# Fitting a nanobody to Na(+)-translocating NADH-quinone reductase subunit B

Our target is a sequence from Pseudoalteromonadaceae, annotated as subunit B of the Na(+)-translocating NADH-quinone reductase and possibly just one domain of it. The site spans strands and neighbouring loops, mixing aromatic and aliphatic side chains with charged ones. Every structure and outcome we discuss is computed, and none is measured.

Here is the target: MKHRLSHLNFNDIEIPEVNIHSFEMGDYLLEVDYNDHKGYVFDDQDNIVKFRNVTQVKEALNECRVKHAYLVHQSAYDEMCGGAEGNSSELKIELNFKH

Here is our starting binder, a nanobody of 118 residues: QVQLVQSGGGLVQAGGSLRLSCAASVRMSYILAIGWYRQAPGKQRELVADIIRPGSKDYADSGKGRFTISRDNAKNTVYLQMNRLKPEDTAVYYCHANLSSLLGNSAWGQGTQVTVSS

Here is the predicted structure of the unmutated complex.
């Protein structure tokens, strides 16, 4: 199931987990765990929402509460192959998203 | 500028199988998400399945357990294997890719008719 950005950024919403996926080509994708579903965030035109940096993600989620947020990055090889689960090249760092 | 060329599809009896293909004109490293949507006449376009980097797969409930999405990075191609087809699967199927910001926003394939007779 896809999450919609237009449905998330409200002051009565708390998102338990946000994962910001950073890619070598400079794109950042937003994945959220919300309503017992973990999924990527899309716009209303079925396009995945793309960010240039973490700050843009924070701004897009500036009205809701985010309990835990992570920056996740994998090497370009892992990104292309899609296969290297949990290997030493993955980086995951917890971020501060509190309002 | 990015082209998605679809193949497969056609007429099949209920209970049959089809495999759809979608070949991209760019390497998979430039594609953030790729998959299929479908639209039956008079209905809204709906997700069927997609692959989102690094490899997460998502399936709509209507095809879950019957449809399998896969990709072959060497061929820049994504496949949708559709098994146990039902008349309600009849639709035009469109390949859709979300691109790296370096290349643009998104691209759509030309569409492939799938018709499932009872």
């Amino acid at each position: 199931m896809k999450h919609r950005l237009s449905h998330l950024n409200f002051n009565d919403i708390e998102i338990p987990e946000v994962n910001i996926h950073s890619f070598e080509m400079g794109d950042y994708l937003l994945e959220v765990d919300y309503n017992d579903h973990k999924g990527y965030v899309f716009d209303d035109q079925d396009n995945i929402v793309k960010f240039r940096n973490v700050t843009q993600v924070k701004e897009a989620l500036n009205e809701c509460r985010v309990k835990h947020a992570y920056l996740v990055h994998q090497s370009a090889y892992d990104e292309m192959c899609g296969g290297a689960e949990g290997n030493s090249s993955e980086l995951k760092i917890e971020l501060n998203f509190k309002h | 500028q990015v082209q998605l060329v679809q193949s497969g599809g056609g007429l099949v009896q209920a209970g049959g199988s089809l495999r759809l293909s979608c070949a991209a004109s760019v390497r998979m490293s430039y594609i953030l998400a790729i998959g299929w949507y479908r639209q039956a006449p008079g209905k809204q376009r709906e997700l069927v399945a997609d692959i989102i980097r690094p490899g997460s797969k998502d399936y709509a409930d209507s095809g879950k357990g019957r449809f399998t999405i896969s990709r072959d990075n060497a061929k820049n191609t994504v496949y949708l294997q559709m098994n146990r087809l039902k008349p309600e699967d009849t639709a035009v199927y469109y390949c859709h890719a979300n691109l790296s910001s370096l290349l643009g926003n998104s691209a759509w394939g030309q569409g492939t008719q799938v018709t499932v007779s009872s």

Numbering runs sequentially along each chain, without an antibody scheme. At the start, the binder's CDR1 rests on target M25, D27, L29 and K50. CDR2 covers target F23, Y40 and F42, while CDR3 hydrogen-bonds to target D27, N47, I48 and K50. Edits are always in the binder, and each variant is built on the best design so far, the incumbent.

## 1. I52V and S101Q

In CDR2, I52 packs against target Y40 and F42; in CDR3, S101 hydrogen-bonds to target D27. When introduced into this binder, I52V and S101Q improve predicted binding, giving us a new incumbent.

V52 lies against target Y40 and I48. Q101 keeps the D27 bonds and also reaches target K50 and the backbone of F51. Glutamine's extra length may let it bridge these residues, though the edits share the credit.

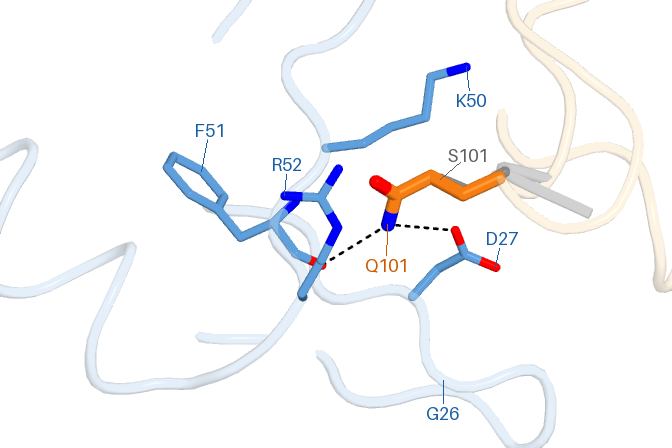
S101Q beside target D27, K50 and F51, with the old side chain gray, the new one orange and target residues blue. These views use one predicted model apiece and draw its polar contacts as dashes; the text counts only contacts that most of the models share.

## 2. Y30L and S56G

Y30 in CDR1 rests on target M25, and S56 in CDR2 on target Y40. Y30L with S56G appears to leave predicted binding about the same, so the incumbent stays.

Leucine still covers M25, while glycine makes no lasting contact. A nonpolar contact with methionine may be enough at position 30, even without a ring.

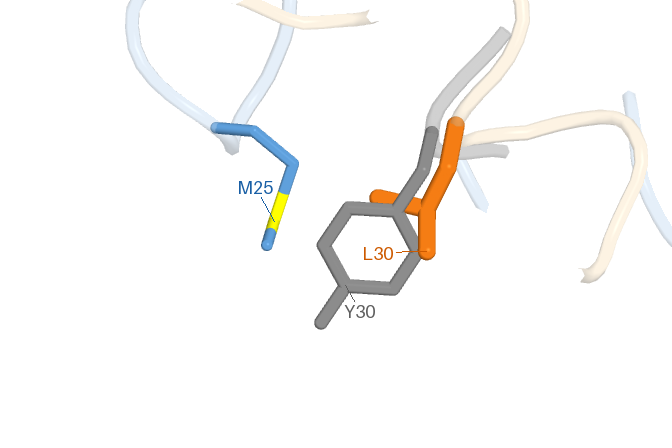
Y30L beside target M25.

## 3. N98R and L102V

Both sit in CDR3. N98 packs against target N47 and I48 and bonds to the I48 backbone; L102 covers target M25. Judged against the incumbent, N98R and L102V confer greatly diminished binding in the prediction.

R98 loses the hydrogen bond, V102 only grazes M25, and binder Q101 gives up several contacts. Arginine may be too long for its place, and valine too short.

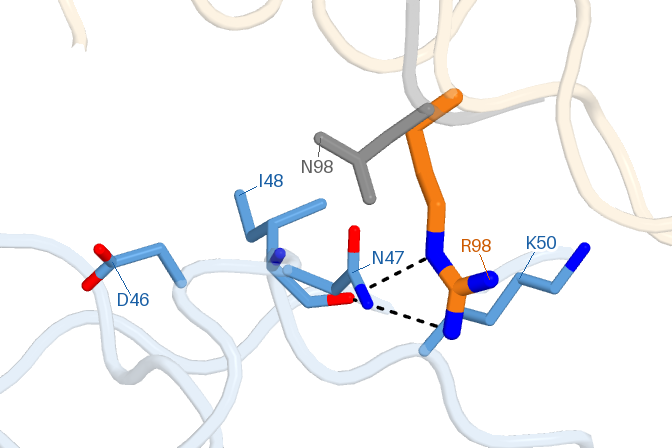
N98R near target N47, I48 and K50.

## 4. L32G and N98L

L32 in CDR1 sits against target D27, L29 and K50, while N98 bonds to the target's I48 backbone. Introducing L32G and N98L is predicted to impair binding severely.

No reliable bound arrangement emerges, so we can only reason from chemistry: glycine removes a packing side chain, and leucine's side chain cannot hydrogen-bond.

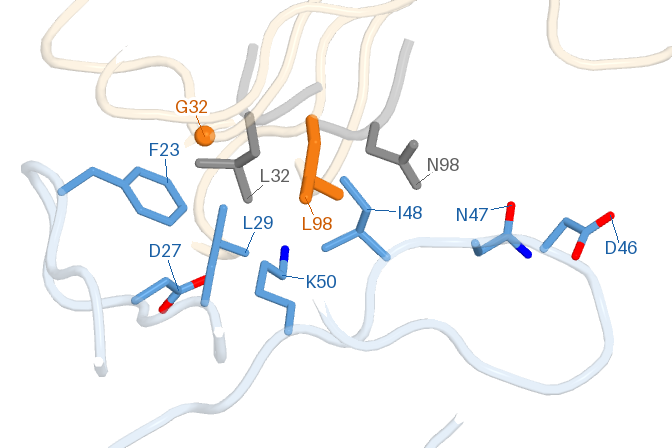
N98L and L32G with target D27, L29, N47, I48 and K50.

## 5. Y30S, L32F, G104S and N105T

Y30 covers target M25, and L32 touches target D27, L29 and K50. In CDR3, G104 and N105 both hydrogen-bond to that lysine. Y30S, L32F, G104S and N105T together appear to weaken modelled binding sharply.

The binder's placement becomes uncertain. Phenylalanine could crowd the space leucine fills, but we cannot assign blame among four edits.

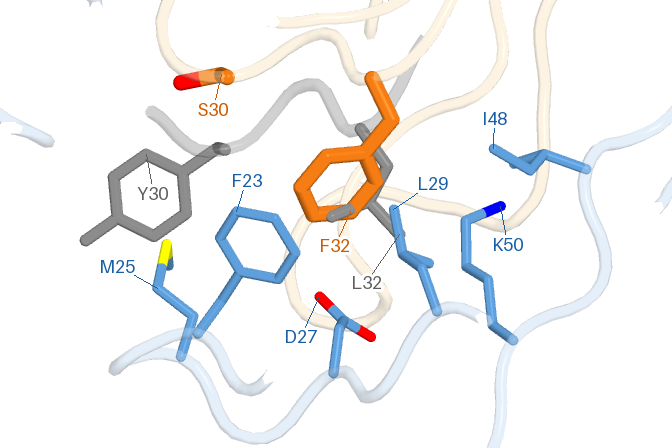
L32F and Y30S with target M25, D27, L29 and K50.

## 6. R53K and S106G

R53 in CDR2 packs on target F23, forms salt bridges with E24 and E79, and bonds through its backbone to Y40. S106 in CDR3 just brushes target N47. Against the incumbent, R53K and S106G confer diminished predicted binding.

Lysine keeps F23 and E79 but loses E24 and Y40, and glycine has no stable partner. Preserving the charge evidently does not preserve the surrounding contacts.

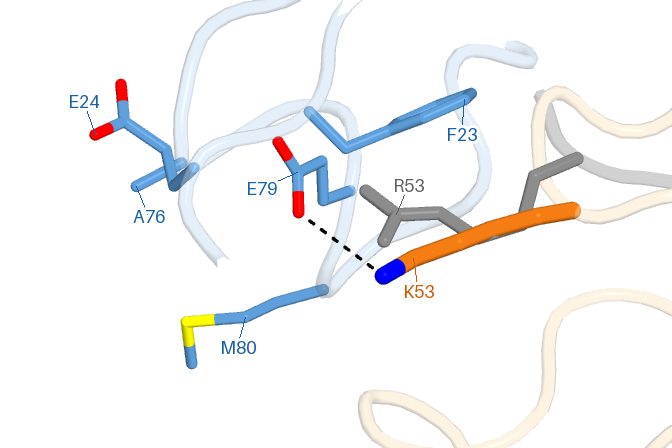
R53K near target F23, E24 and E79.

## 7. A33G, R53K, D58E and N105M

A33 in CDR1 grazes target I48, and R53 engages target F23, E24, Y40 and E79. D58 in CDR2 binds target M1 and K2, and N105 bonds to target K50. Once introduced, A33G, R53K, D58E and N105M greatly impair computed binding.

G33 loses touch, K53 drops target E24, and E58 turns to target H37. M105 keeps the backbone bond to K50 but not the side-chain one. Several modest losses may be adding up.

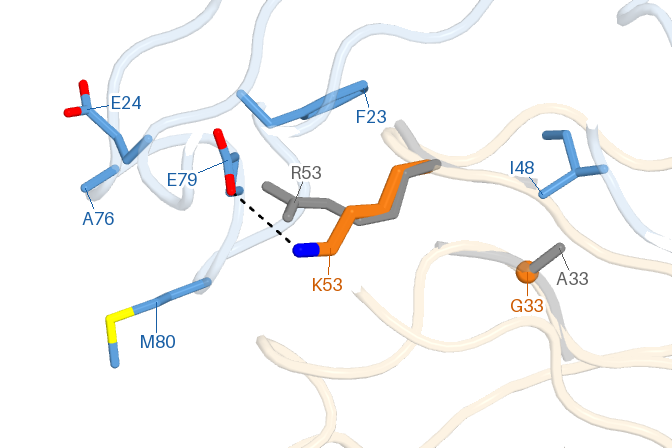
R53K and A33G with target F23, E24, I48 and E79.

## 8. R53Y and L99F

R53 again starts on target F23, with its two salt bridges, and L99 in CDR3 bonds through its backbone to target K50. R53Y with L99F appears to impair binding in the model.

Tyrosine keeps only F23. F99 retains the backbone bond but adds no packing, and binder G104 lets go of K50. The rings seem to offer nothing in return for the lost polar contacts.

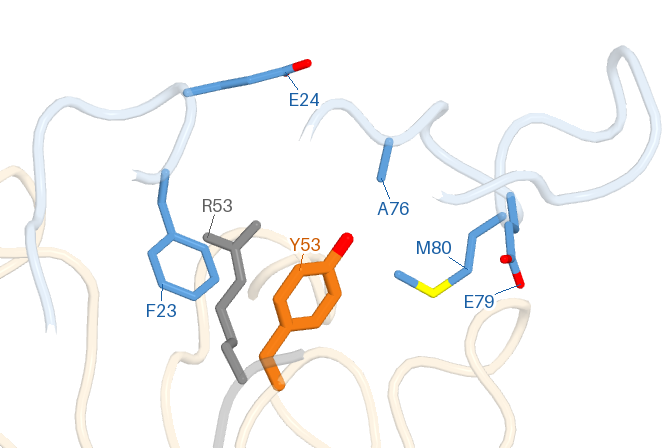
R53Y near target F23, E24 and E79.

## 9. Y30F, D50S, S100R and S106R

Y30 covers target M25, and D50 in CDR2 forms a salt bridge with target K2. In CDR3, S100 bonds to target D27, and S106 skims target N47. Compared with the incumbent, Y30F, D50S, S100R and S106R confer far weaker predicted binding.

We get no trustworthy complex to inspect. Removing a salt-bridging acid and replacing two small serines with arginines are both plausible causes.

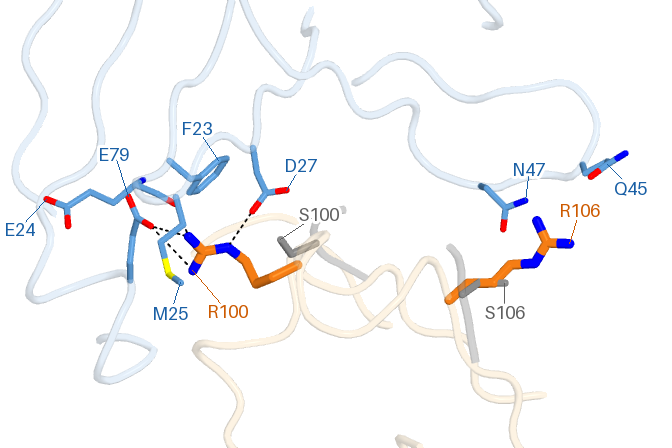
S100R and S106R with target M25, D27 and N47.

## 10. Y30D and S100K

Y30 lies on target M25, and S100 hydrogen-bonds to target D27. When introduced into this binder, Y30D and S100K are predicted to impair binding badly.

D30 leaves the methionine, as we might expect of a charge facing a nonpolar partner. K100 hardly reaches D27 despite their opposite charges, suggesting that fit matters more here than charge.

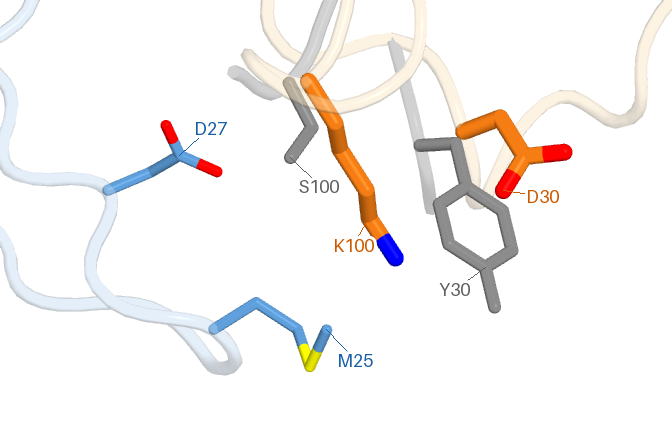
S100K and Y30D with target M25 and D27.

## 11. N98M and L102Q

N98 sits against target N47 and I48, bonded to the latter's backbone, and L102 packs on target M25. N98M with L102Q appears to reduce modelled binding steeply.

M98 gains packing on target F42, and Q102 adds a bond to the M25 backbone. But the I48 hydrogen bond disappears, as does binder Q101's bond to target F51. Those bonds may matter more than the new contacts.

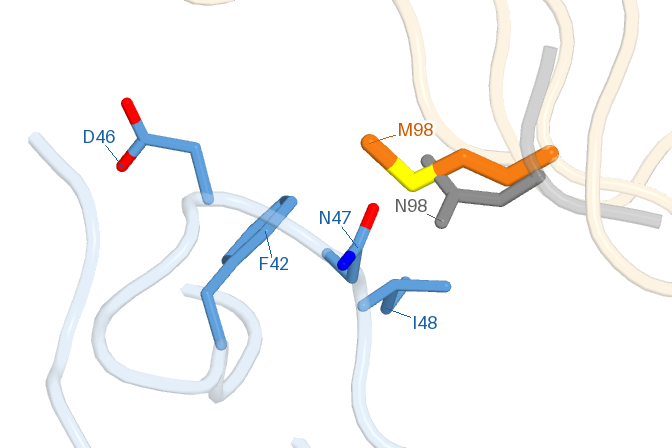
N98M among target F42, N47 and I48.

## 12. A33V and S106D

A33 makes only glancing contact with target I48, as S106 does with target N47. Judged against the incumbent, A33V and S106D confer improved predicted binding, and both are carried forward.

V33 packs on target F42 and I48, probably filling nonpolar space that alanine leaves open. D106 still only brushes N47, so its contacts explain little. Binder N98 gains a bond to N47, while Q101 exchanges target K50 and F51 for the G26 backbone.

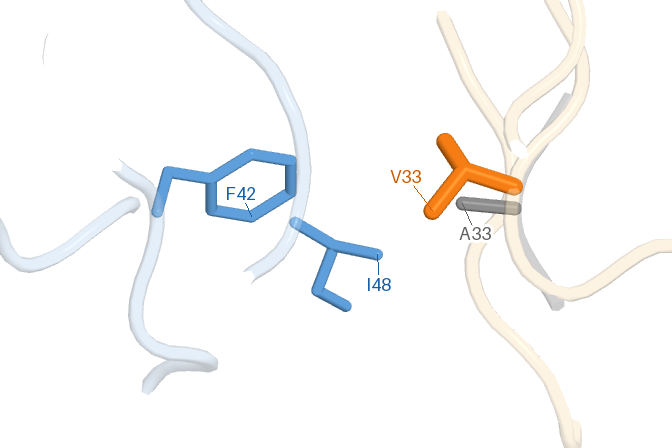
A33V beside target F42 and I48.

## 13. R53N, P54N, S56Y and N98D

In CDR2, R53 engages target F23, E24, Y40 and E79, P54 rests on target Q74, and S56 on Y40. N98 bonds to target N47 and I48. Introduced together, R53N, P54N, S56Y and N98D improve computed binding, and this becomes the incumbent.

The binder shifts. N53 keeps only F23, so arginine's salt bridges are dispensable in this setting. N54 packs on F23 and Q74 and bonds to Y40, which Y56 also covers. D98 preserves asparagine's contacts, and binder L32 now reaches F23. Closer fit around the two target rings may explain the gain, but no edit is isolated.

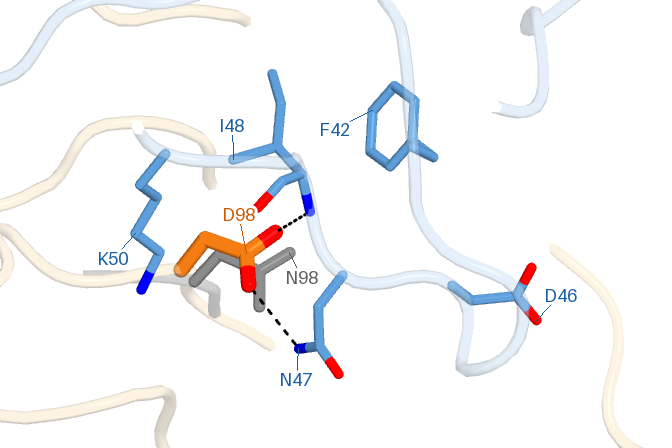
N98D near target N47, I48 and K50.

## 14. Y30M, Y56V, D98K and N105T

Y30 and Y56 cover target M25 and Y40, respectively. D98 bonds to target N47 and I48, and N105 to target K50. Y30M, Y56V, D98K and N105T appear to impair predicted binding severely.

The model finds no convincing placement. Lysine at 98 is one suspect, since it puts a long, positive side chain near target K50.

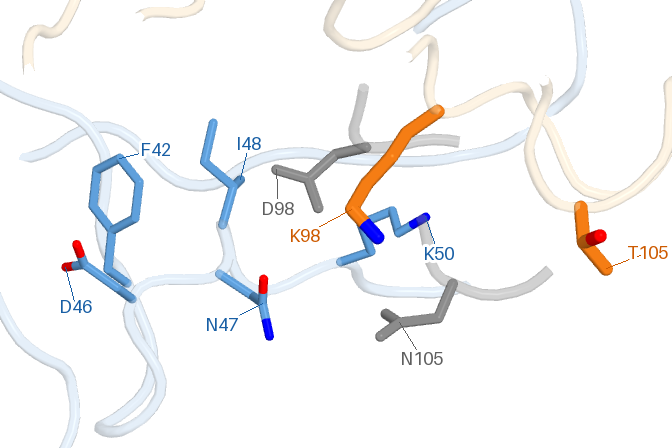
D98K and N105T with target N47, I48 and K50.

## 15. L32I and D98R

L32 now touches target F23, D27, L29 and K50, and D98 holds target N47 and I48. Relative to the incumbent, L32I and D98R confer much poorer binding in the prediction.

Again the complex is too uncertain to read. Arginine at 98 has now accompanied a large loss twice, though isoleucine's different branching could also contribute.

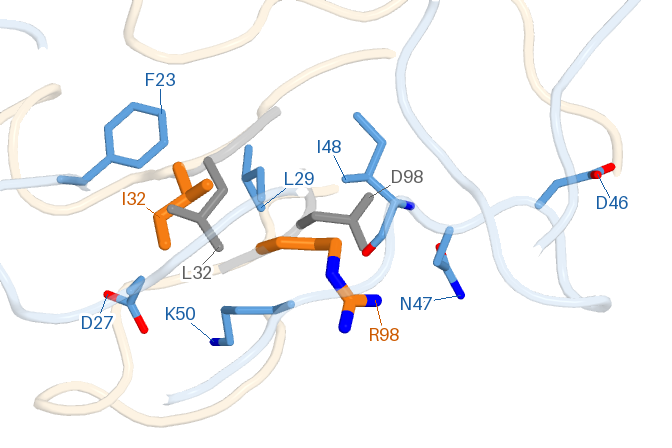
L32I and D98R with target F23, L29, N47, I48 and K50.

## 16. L99T and N105A

L99 and N105 each bond through their backbones to target K50. When introduced, L99T and N105A impair modelled binding.

T99 keeps its bond, but A105 disengages. Binder D98 forms a salt bridge with K50, and both it and binder D106 lose their bonds to target N47. Side chains may thus help position a loop even where its backbone makes the contact.

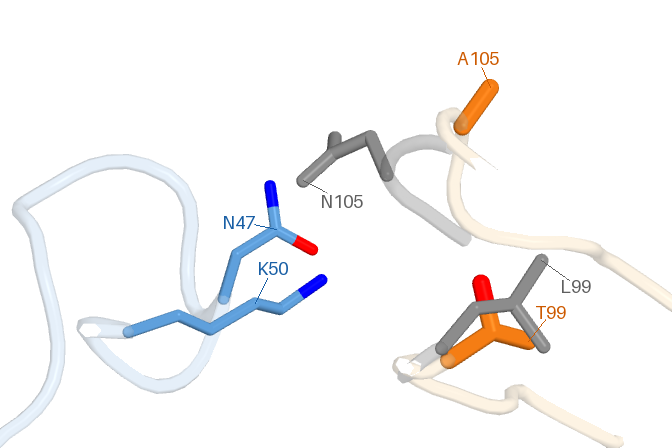
L99T and N105A with target N47 and K50.

## 17. D58M and S100N

D58 by now only skims target M1 and K2, while S100 bonds to target D27. D58M with S100N appears to lower predicted binding greatly.

M58 finds target F42, and N100 keeps D27 while adding contacts with target M25. Meanwhile, binder L102 loses M25 and Q101 loses target K50. Asparagine may displace its neighbours, but the contacts do not fully explain so large a drop.

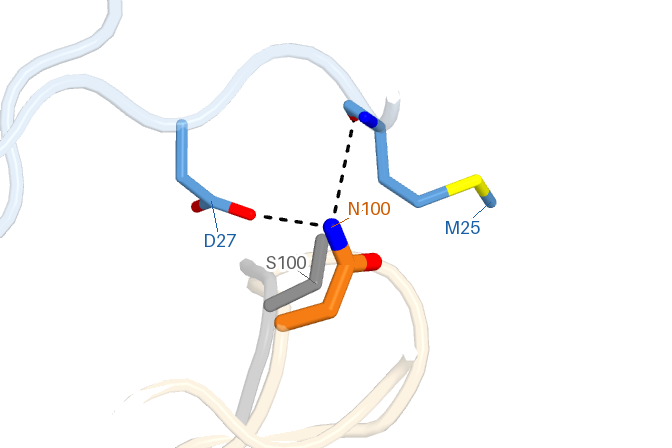
S100N beside target M25 and D27.

## 18. N53R and Q101S

N53 rests on target F23, and Q101 links target D27, K50 and F51. N53R and Q101S both restore starting residues. Judged against the incumbent, they confer diminished computed binding.

R53 regains its salt bridge with target E79, but S101 holds only D27, and binder L32 loses F23. This fits our earlier inference that glutamine's reach is useful.

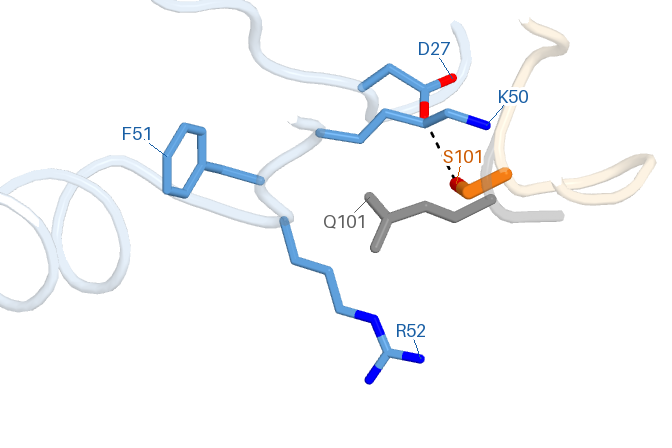
Q101S near target D27, K50 and F51.

## 19. N54F, Q101S, N105E and D106S

N54 touches target F23 and Q74 and bonds to Y40. Q101 spans target D27, K50 and F51, N105 bonds to K50, and D106 to N47. Introducing N54F, Q101S, N105E and D106S is predicted to impair binding severely.

F54 keeps only Q74 and S101 only D27, while E105 retains its backbone bond. Neither S106 nor binder D98 bonds to N47. Losing hydrogen bonds in both loops probably accounts for much of the decline.

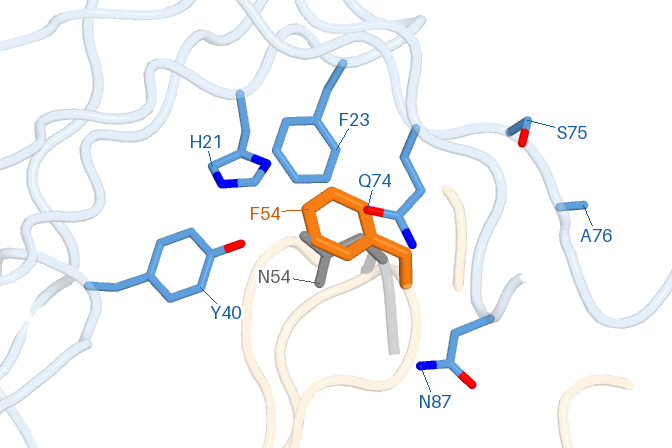
N54F near target F23, Y40 and Q74.

## What this target wants

The best design is variant 13, carrying A33V, I52V, R53N, P54N, S56Y, N98D, S101Q and S106D. Its interface is modelled with confidence, and its predicted binding is far better than the starting binder's.

Here is its sequence: QVQLVQSGGGLVQAGGSLRLSCAASVRMSYILVIGWYRQAPGKQRELVADIVNNGYKDYADSGKGRFTISRDNAKNTVYLQMNRLKPEDTAVYYCHADLSQLLGNDAWGQGTQVTVSS

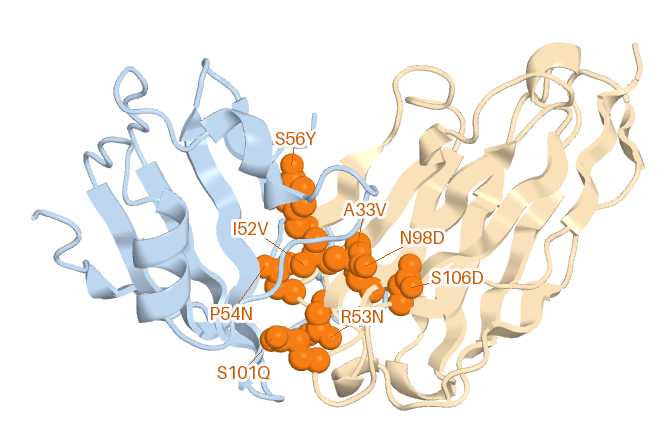
The final complex, with the target pale blue, the binder pale orange and side chains that differ from the start as orange spheres.

Because edits always come in groups, our lessons about single positions remain inferences. In CDR1, the predictions favor tyrosine or leucine at 30 over target M25, leucine at 32 among target F23, D27, L29 and K50, and valine at 33 against target I48. In CDR2, they favor V52, N53, N54 and Y56 fitted around target F23 and Y40, with D50 paired to target K2.

In CDR3, they favor a short, hydrogen-bonding aspartate or asparagine at 98, which joins H96 and D106 around target N47. Small S100 and longer Q101 hold target D27, L102 covers target M25, and the backbones of L99 and N105 hold target K50.

The predictions disfavor variants with long, positive or nonpolar side chains at 98, larger residues at 100, or replacements for L32. Above all, they favor preserving the CDR3 hydrogen bonds to target D27, N47, I48 and K50 while fitting side chains closely to the nonpolar surface beside them.